Interviewer: The target is ribosomal silencing factor RsfS: MGAHADSIALVKVAAQAASEKLAENMVALDVADRLGVTDAFLIVSGGSEPQVNAIVDEIQAKVLEEYSMRPVRREGFGMGRWVLLDYGDVVVHVQHQEDRVFYALERLWADCPVIELPEEAAGQNQ

The starting nanobody, numbered sequentially, is: DVQLQASGGGSVQAGGSLRLSCVASQNISEFPILGWYRQVPGSQRERVALIMSRITDYAGSVEGRFTISRDNAKNSIYLQMNNLKPEDSAVYYCRALGPGDYWGQGTQVTVSS

Backbone model:
């Protein structure tokens, strides 16, 4: 049946927040049929530890602003290498670019459908 | 460095059960990804099960038969293996991935027909 519309909306808000901090290699996956307990993953990268932290902070700020939601769990917070934000139905991974290439997390769920992200999350063309 | 100590392997008849344990020397709550992998001689290690926050994910060949769990208070990761098949015979390794990439020493599982 796929991810719920609310989860897709949350993914898109998080992706837009990440884009505002110049996140790269953003992938969103519909994992609802595979995992059941969670609907969607968002995986994004930053080029430096401070940028990873800035992306994490912006995602949390925007999700709190739009939905009054805080993560139910956070892993790796503050270290700028690999941060997991668990919002229940949506899990966000923010990884340093070097770790993203080495582990390639999205390959573990390559059989899951991709959720299309807004063009503004992919940057703007003039 | 984190040390991971795997145990619980052994020999069992097809259809049987085993429970693997992996004890970490430090807090496993700091690792976004914990898991079990297995390897037969001549092959690469393959993923068996992962646990990530509250989320579990399994290789298709073991889904419905194996269950990964964690006990943060005991710094332990478990793999309950039910309805074992000869093709499950392998060395099983636990893994903790996060502020480092750590592997257990492995524990042998042998399933006879």
């Amino acid at each position: 049946m796929g991810a719920h519309a609310d989860s897709i909306a949350l993914v898109k808000v998080a992706a837009q927040a990440a884009s505002e901090k110049l996140a790269e290699n953003m992938v969103a996956l519909d994992v609802a049929d595979r995992l059941g307990v969670t609907d969607a993953f968002l995986i994004v990268s930053g080029g430096s530890e401070p940028q990873v932290n800035a992306i994490v902070d912006e995602i949390q700020a925007k999700v709190l602003e739009e939905y009054s939601m805080r993560p139910v769990r956070r892993e790796g917070f503050g270290m700028g290498r690999w941060v997991l934000l668990d919002y229940g139905d949506v899990v966000v991974h923010v990884q340093h670019q070097e770790d993203r290439v080495f582990y390639a997390l999205e390959r573990l769920w390559a059989d899951c459908p991709v959720i299309e992200l807004p063009e503004e999350a992919a940057g703007q063309n003039q | 460095d984190v040390q991971l100590q795997a145990s619980g392997g052994g020999s069992v008849q097809a259809g049987g059960s085993l429970r693997l344990s992996c004890v970490a020397s430090q807090n496993i709550s700091e690792f976004p990804i914990l898991g079990w992998y297995r390897q037969v001689p001549g092959s690469q290690r393959e993923r068996v099960a992962l646990i990530m926050s509250r989320i579990t994910d399994y290789a298709g060949s073991v889904e419905g038969r194996f269950t990964i769990s964690r006990d943060n208070a005991k710094n332990s990761i478990y793999l309950q293996m039910n309805n074992l098949k000869p093709e499950d015979s392998a060395v099983y390794y636990c893994r903790a991935l996060g502020p480092g990439d750590y592997w257990g020493q492995g524990t042998q599982v042998t399933v006879s027909s």

Designer: Every structure and binding effect discussed here is computed, not measured.

Interviewer: The first design makes the swaps P32Y and R54K. What do the old residues touch?

Designer: In CDR1, P32 rests on target E75 and L84. In CDR2, R54 forms a salt bridge with target D86 and hydrogen-bonds to the G88 backbone. The pair is predicted to be damaging, with no reliable pose. Tyrosine may be too bulky, or lysine may lack arginine's hydrogen-bonding reach.

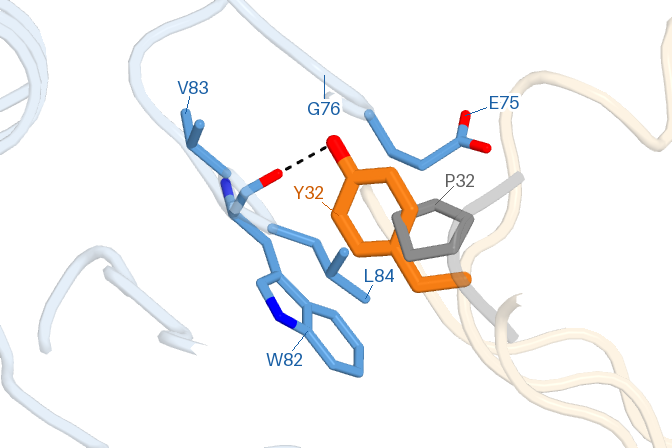
P32Y near target E75, W82 and L84, with the old side chain gray, the new one orange and target residues blue. Only one of the repeated predictions is pictured each time, with dashes for its possible hydrogen bonds; some don't hold up in repeat predictions, and the text doesn't count them.

Interviewer: What about I55L with R95P?

Designer: I55 in CDR2 nestles against target L35, T38 and V91, while R95 in CDR3 grazes target Y103. Predicted affinity decreases. The placement is uncertain, but proline could distort the strand entering CDR3.

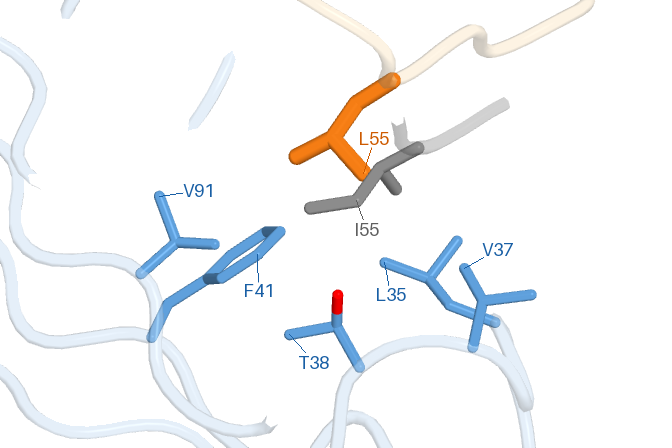
I55L beside target L35, T38 and V91.

Interviewer: And P32N with D101E?

Designer: P32 lies on target E75 and L84, and D101 in CDR3 brushes target F102. This is a predicted gain and becomes the parent. N32 meets target W82 and hydrogen-bonds to its backbone, while E101 packs against F102. Binder R47 and G100 gain hydrogen bonds to the target's L108 backbone and Y103 respectively, though R54 loses its bond to G88. Either swap could be responsible.

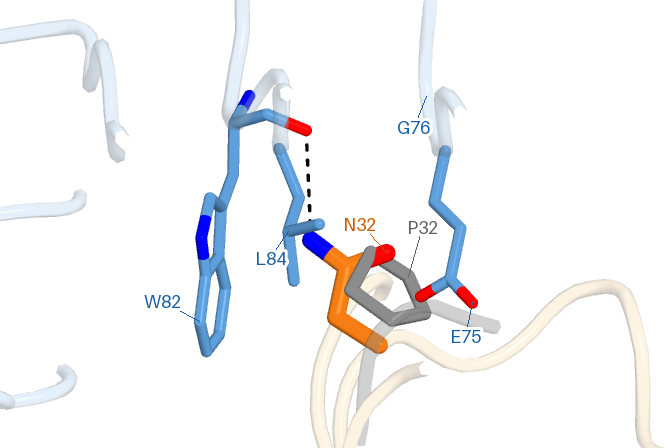
P32N near target E75, W82 and L84.

Interviewer: How do N32Y and E101F fare?

Designer: They replace those contacts with target W82 and F102, and are predicted to destabilize the complex greatly. No convincing pose emerges. Both designs with Y32 lose ground, hinting that its ring fits poorly.

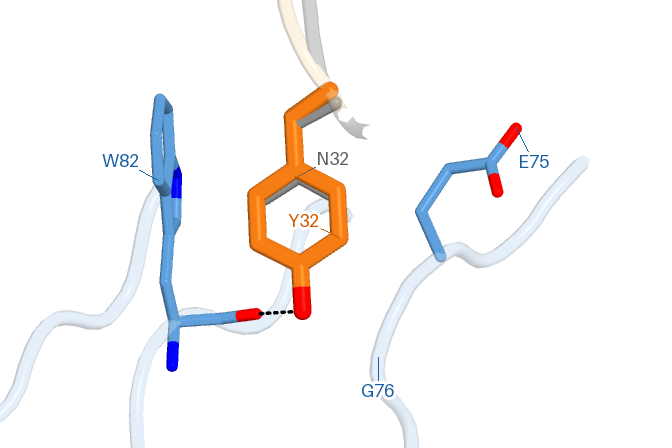
N32Y beside target E75, G76 and W82.

Interviewer: What about N32T with R54H?

Designer: N32 bonds to the target's W82 backbone, and R54 pairs with target D86. The swaps are predicted to be advantageous, making this the parent. T32 packs on W82 and L84, while H54 hydrogen-bonds to D86 and the G88 backbone. A compact polar ring apparently can stand in for the salt bridge.

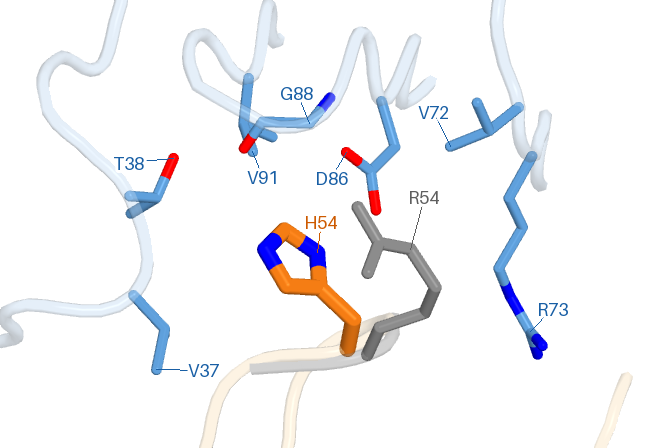
R54H near target D86 and G88.

Interviewer: And L50S with D57Q?

Designer: Both sit in CDR2. L50 skims target L108, while D57 forms a salt bridge with target R34, leans on L35 and hydrogen-bonds to W109. The predicted loss is large, with no dependable pose. Glutamine lacks the charge that complements R34, and serine removes hydrophobic bulk.

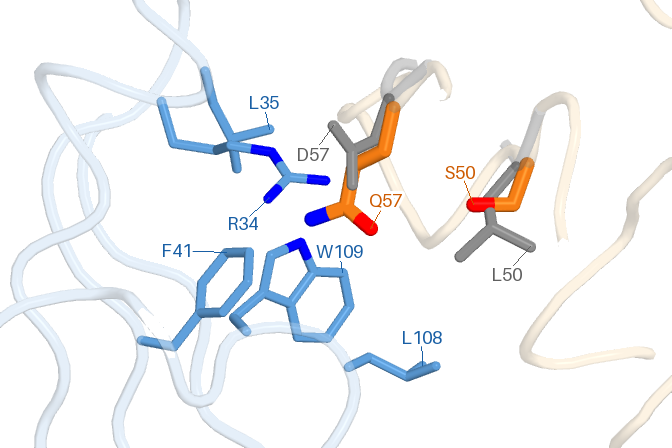
D57Q and L50S, overlaid on the parent's pose, near target R34, L35, L108 and W109.

Interviewer: What happens with S53D and G100L?

Designer: S53 in CDR2 touches target L84 and hydrogen-bonds to D86. The backbone of G100 in CDR3 bonds to target Y103. The pair is predicted to be very harmful. The binder finds no clear placement, perhaps because aspartate repels D86.

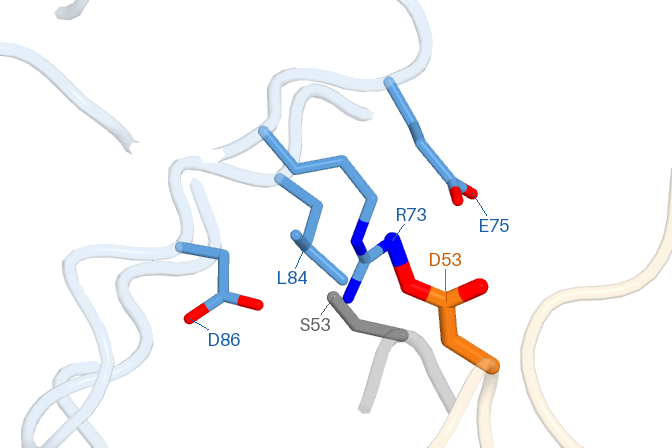
S53D near target E75, L84 and D86.

Interviewer: And T32L with E101D?

Designer: T32 sits on target W82 and L84, while E101 now only brushes target F102. Predicted affinity increases sharply, so this becomes the parent. L32 spreads over target E75, G76, F77 and W82. Binder P99 reaches F77 and the S53 backbone bonds to target R73, though binder L97 leaves W82. Since D101 stays peripheral, leucine covering the aromatic patch is the likelier cause.

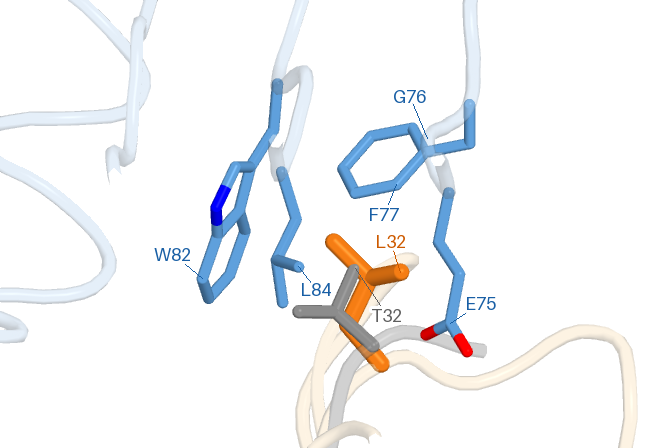
T32L among target E75, G76, F77 and W82.

Interviewer: How about I33V with D57M?

Designer: I33 in CDR1 packs against target W82, and D57 engages target R34, L35 and W109. These swaps are predicted to be severely damaging, and the pose is unresolved. Methionine cannot form the salt bridge, and valine may cover less of W82.

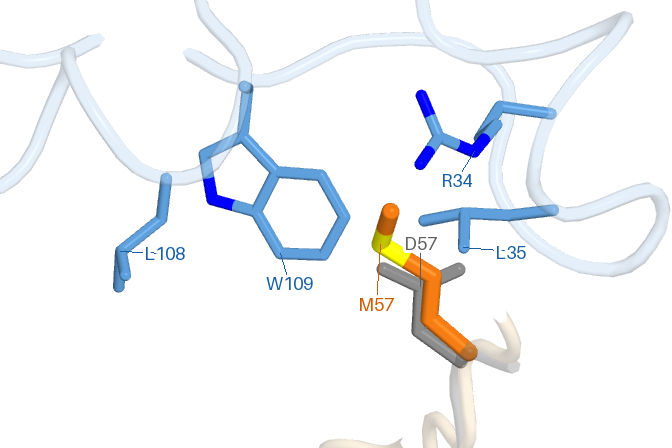
D57M near target R34, L35 and W109.

Interviewer: What do M52I and I55F do?

Designer: M52 in CDR2 reaches target F41, L84, H93 and W109, and I55 lies against target L35, T38 and F41. The result is a large predicted loss. F55 adds V37 and V91, but I52 retains only W109, and binder H54 loses its bond to G88. Branched isoleucine probably cannot fill the space that flexible methionine does.

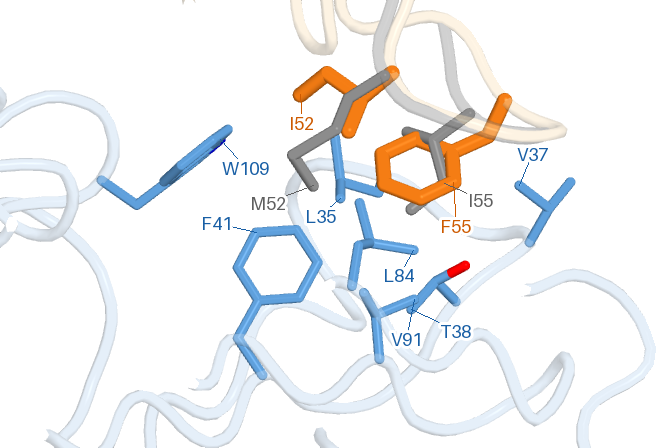
I55F and M52I among target L35, V37, F41, L84 and W109.

Interviewer: And D57W with G100F?

Designer: D57 pairs with target R34, and the G100 backbone bonds to target Y103. Predicted affinity falls steeply. Without a trustworthy pose, crowding and the lost charge are only plausible explanations.

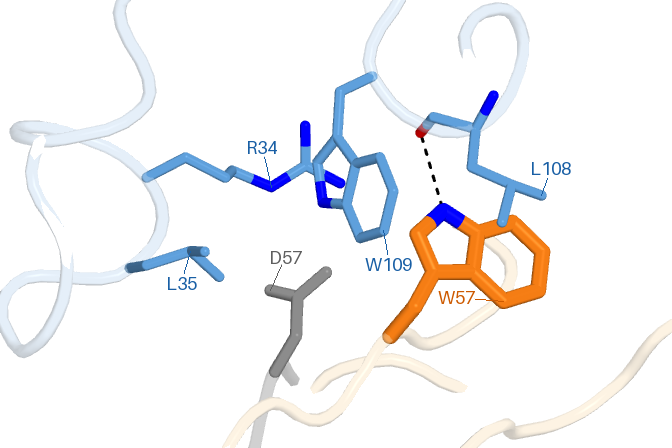
D57W beside target R34, L35 and W109.

Interviewer: What about M52F with S53W?

Designer: M52 fills the space by target F41 and W109, while S53 bonds to target R73 and D86. The swaps are predicted to destabilize the complex badly. No firm pose appears, and adjacent large rings may simply not fit.

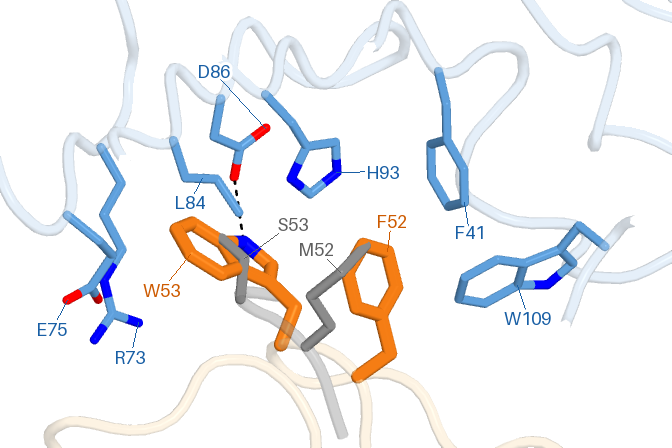
S53W and M52F near target F41, R73, D86 and W109.

Interviewer: And L97S with G100Y, both in CDR3?

Designer: L97 packs on target Y103, and G100 bonds to it through the backbone. This is predicted to be strongly harmful. Both contacts survive, yet binder L32 loses target G76 and F77, and R47 loses its bond to L108. A changed loop may shift the whole binder.

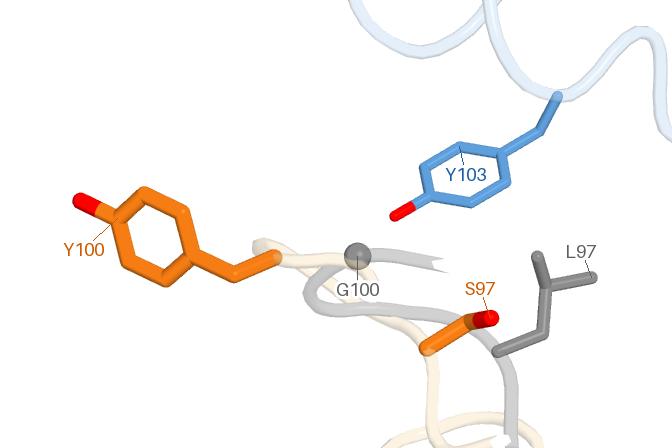
L97S and G100Y beside target Y103.

Interviewer: How do S53G and D57E compare?

Designer: S53 bonds to target R73 and D86, and D57 to target R34 and W109. They give a heavy predicted loss. E57 keeps those partners, but G53 merely grazes target E75. Losing serine's interactions is a likely cost, though glutamate may contribute.

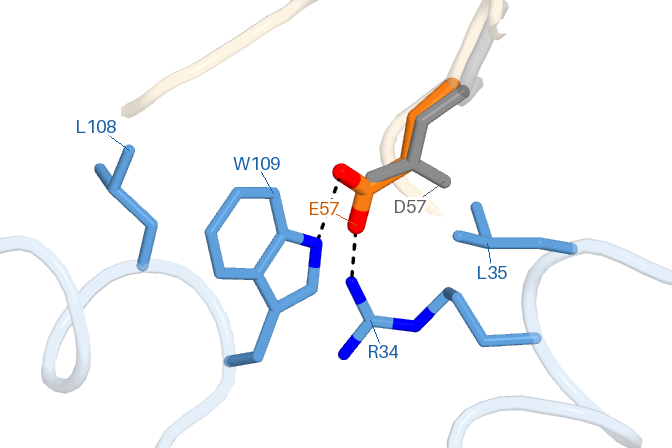
D57E near target R34, L35 and W109.

Interviewer: What about R95L with G100S?

Designer: R95 now skims target L108, and G100 bonds to target Y103. Predicted affinity decreases greatly. Neither new residue holds a steady contact, and binder L32 slips off target F77. Every design replacing G100 fares poorly, so the loop may need glycine's flexibility.

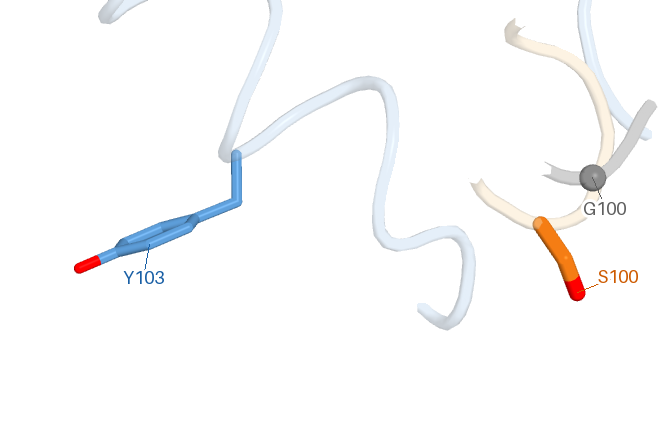
G100S near target Y103.

Interviewer: And D57E with G98K?

Designer: D57 engages target R34, L35 and W109, while G98 in CDR3 lightly touches target F77, W82 and Y103. The pair is predicted to be highly damaging. E57 keeps the salt bridge but not the W109 bond, and K98 only brushes Y103. Binder L97 regains W82, but L32 and P99 both leave F77. Lysine may displace the loop, or glutamate may be too long.

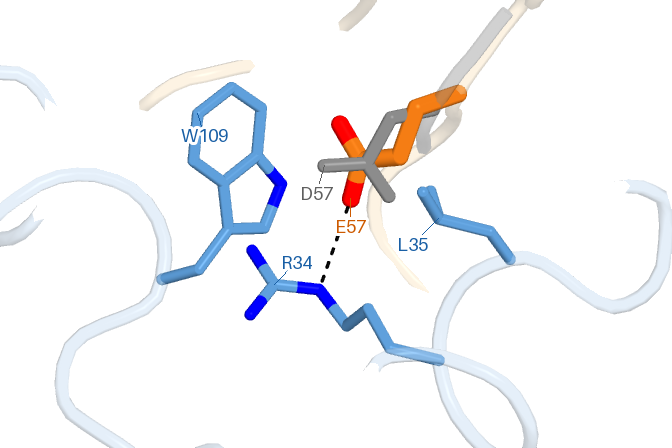
D57E beside target R34, L35 and W109.

Interviewer: Which design is best overall?

Designer: The parent produced by T32L and E101D, a large predicted gain over the start with a confidently modelled interface. Its net swaps are P32L and R54H: DVQLQASGGGSVQAGGSLRLSCVASQNISEFLILGWYRQVPGSQRERVALIMSHITDYAGSVEGRFTISRDNAKNSIYLQMNNLKPEDSAVYYCRALGPGDYWGQGTQVTVSS

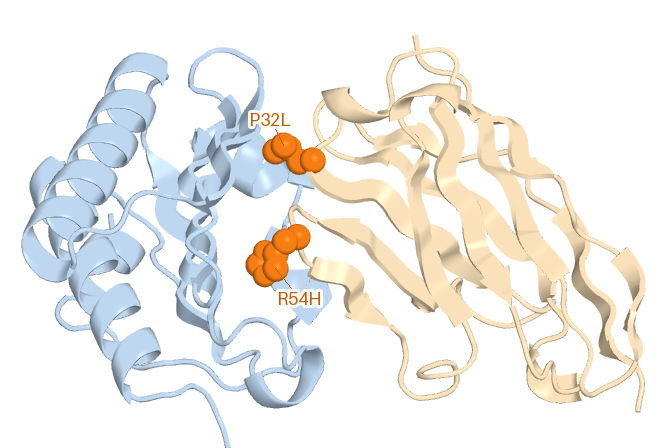
The final complex, with the target pale blue, the binder pale orange and side chains that differ from the start as orange spheres.

Interviewer: What does this target want from a binder?

Designer: Swaps always come in pairs, so single-position preferences are inferences. The predictions favor leucine at binder 32 and isoleucine at 33 over the target's F77 and W82 patch. In CDR2 they favor flexible M52 against target F41 and W109, and aliphatic I55 against L35 and T38. Small, polar S53 and compact H54 supply hydrogen bonds around target D86, while D57 offers a short acid to R34 and W109. In CDR3, they favor L97 and G100 at target Y103, and P99 on F77.

They disfavor aromatic rings at binder 32, 52, 53 and 57, an acid facing target D86, and replacing glycine 98 or 100. Even keeping the charge at 57 does not ensure a good predicted fit.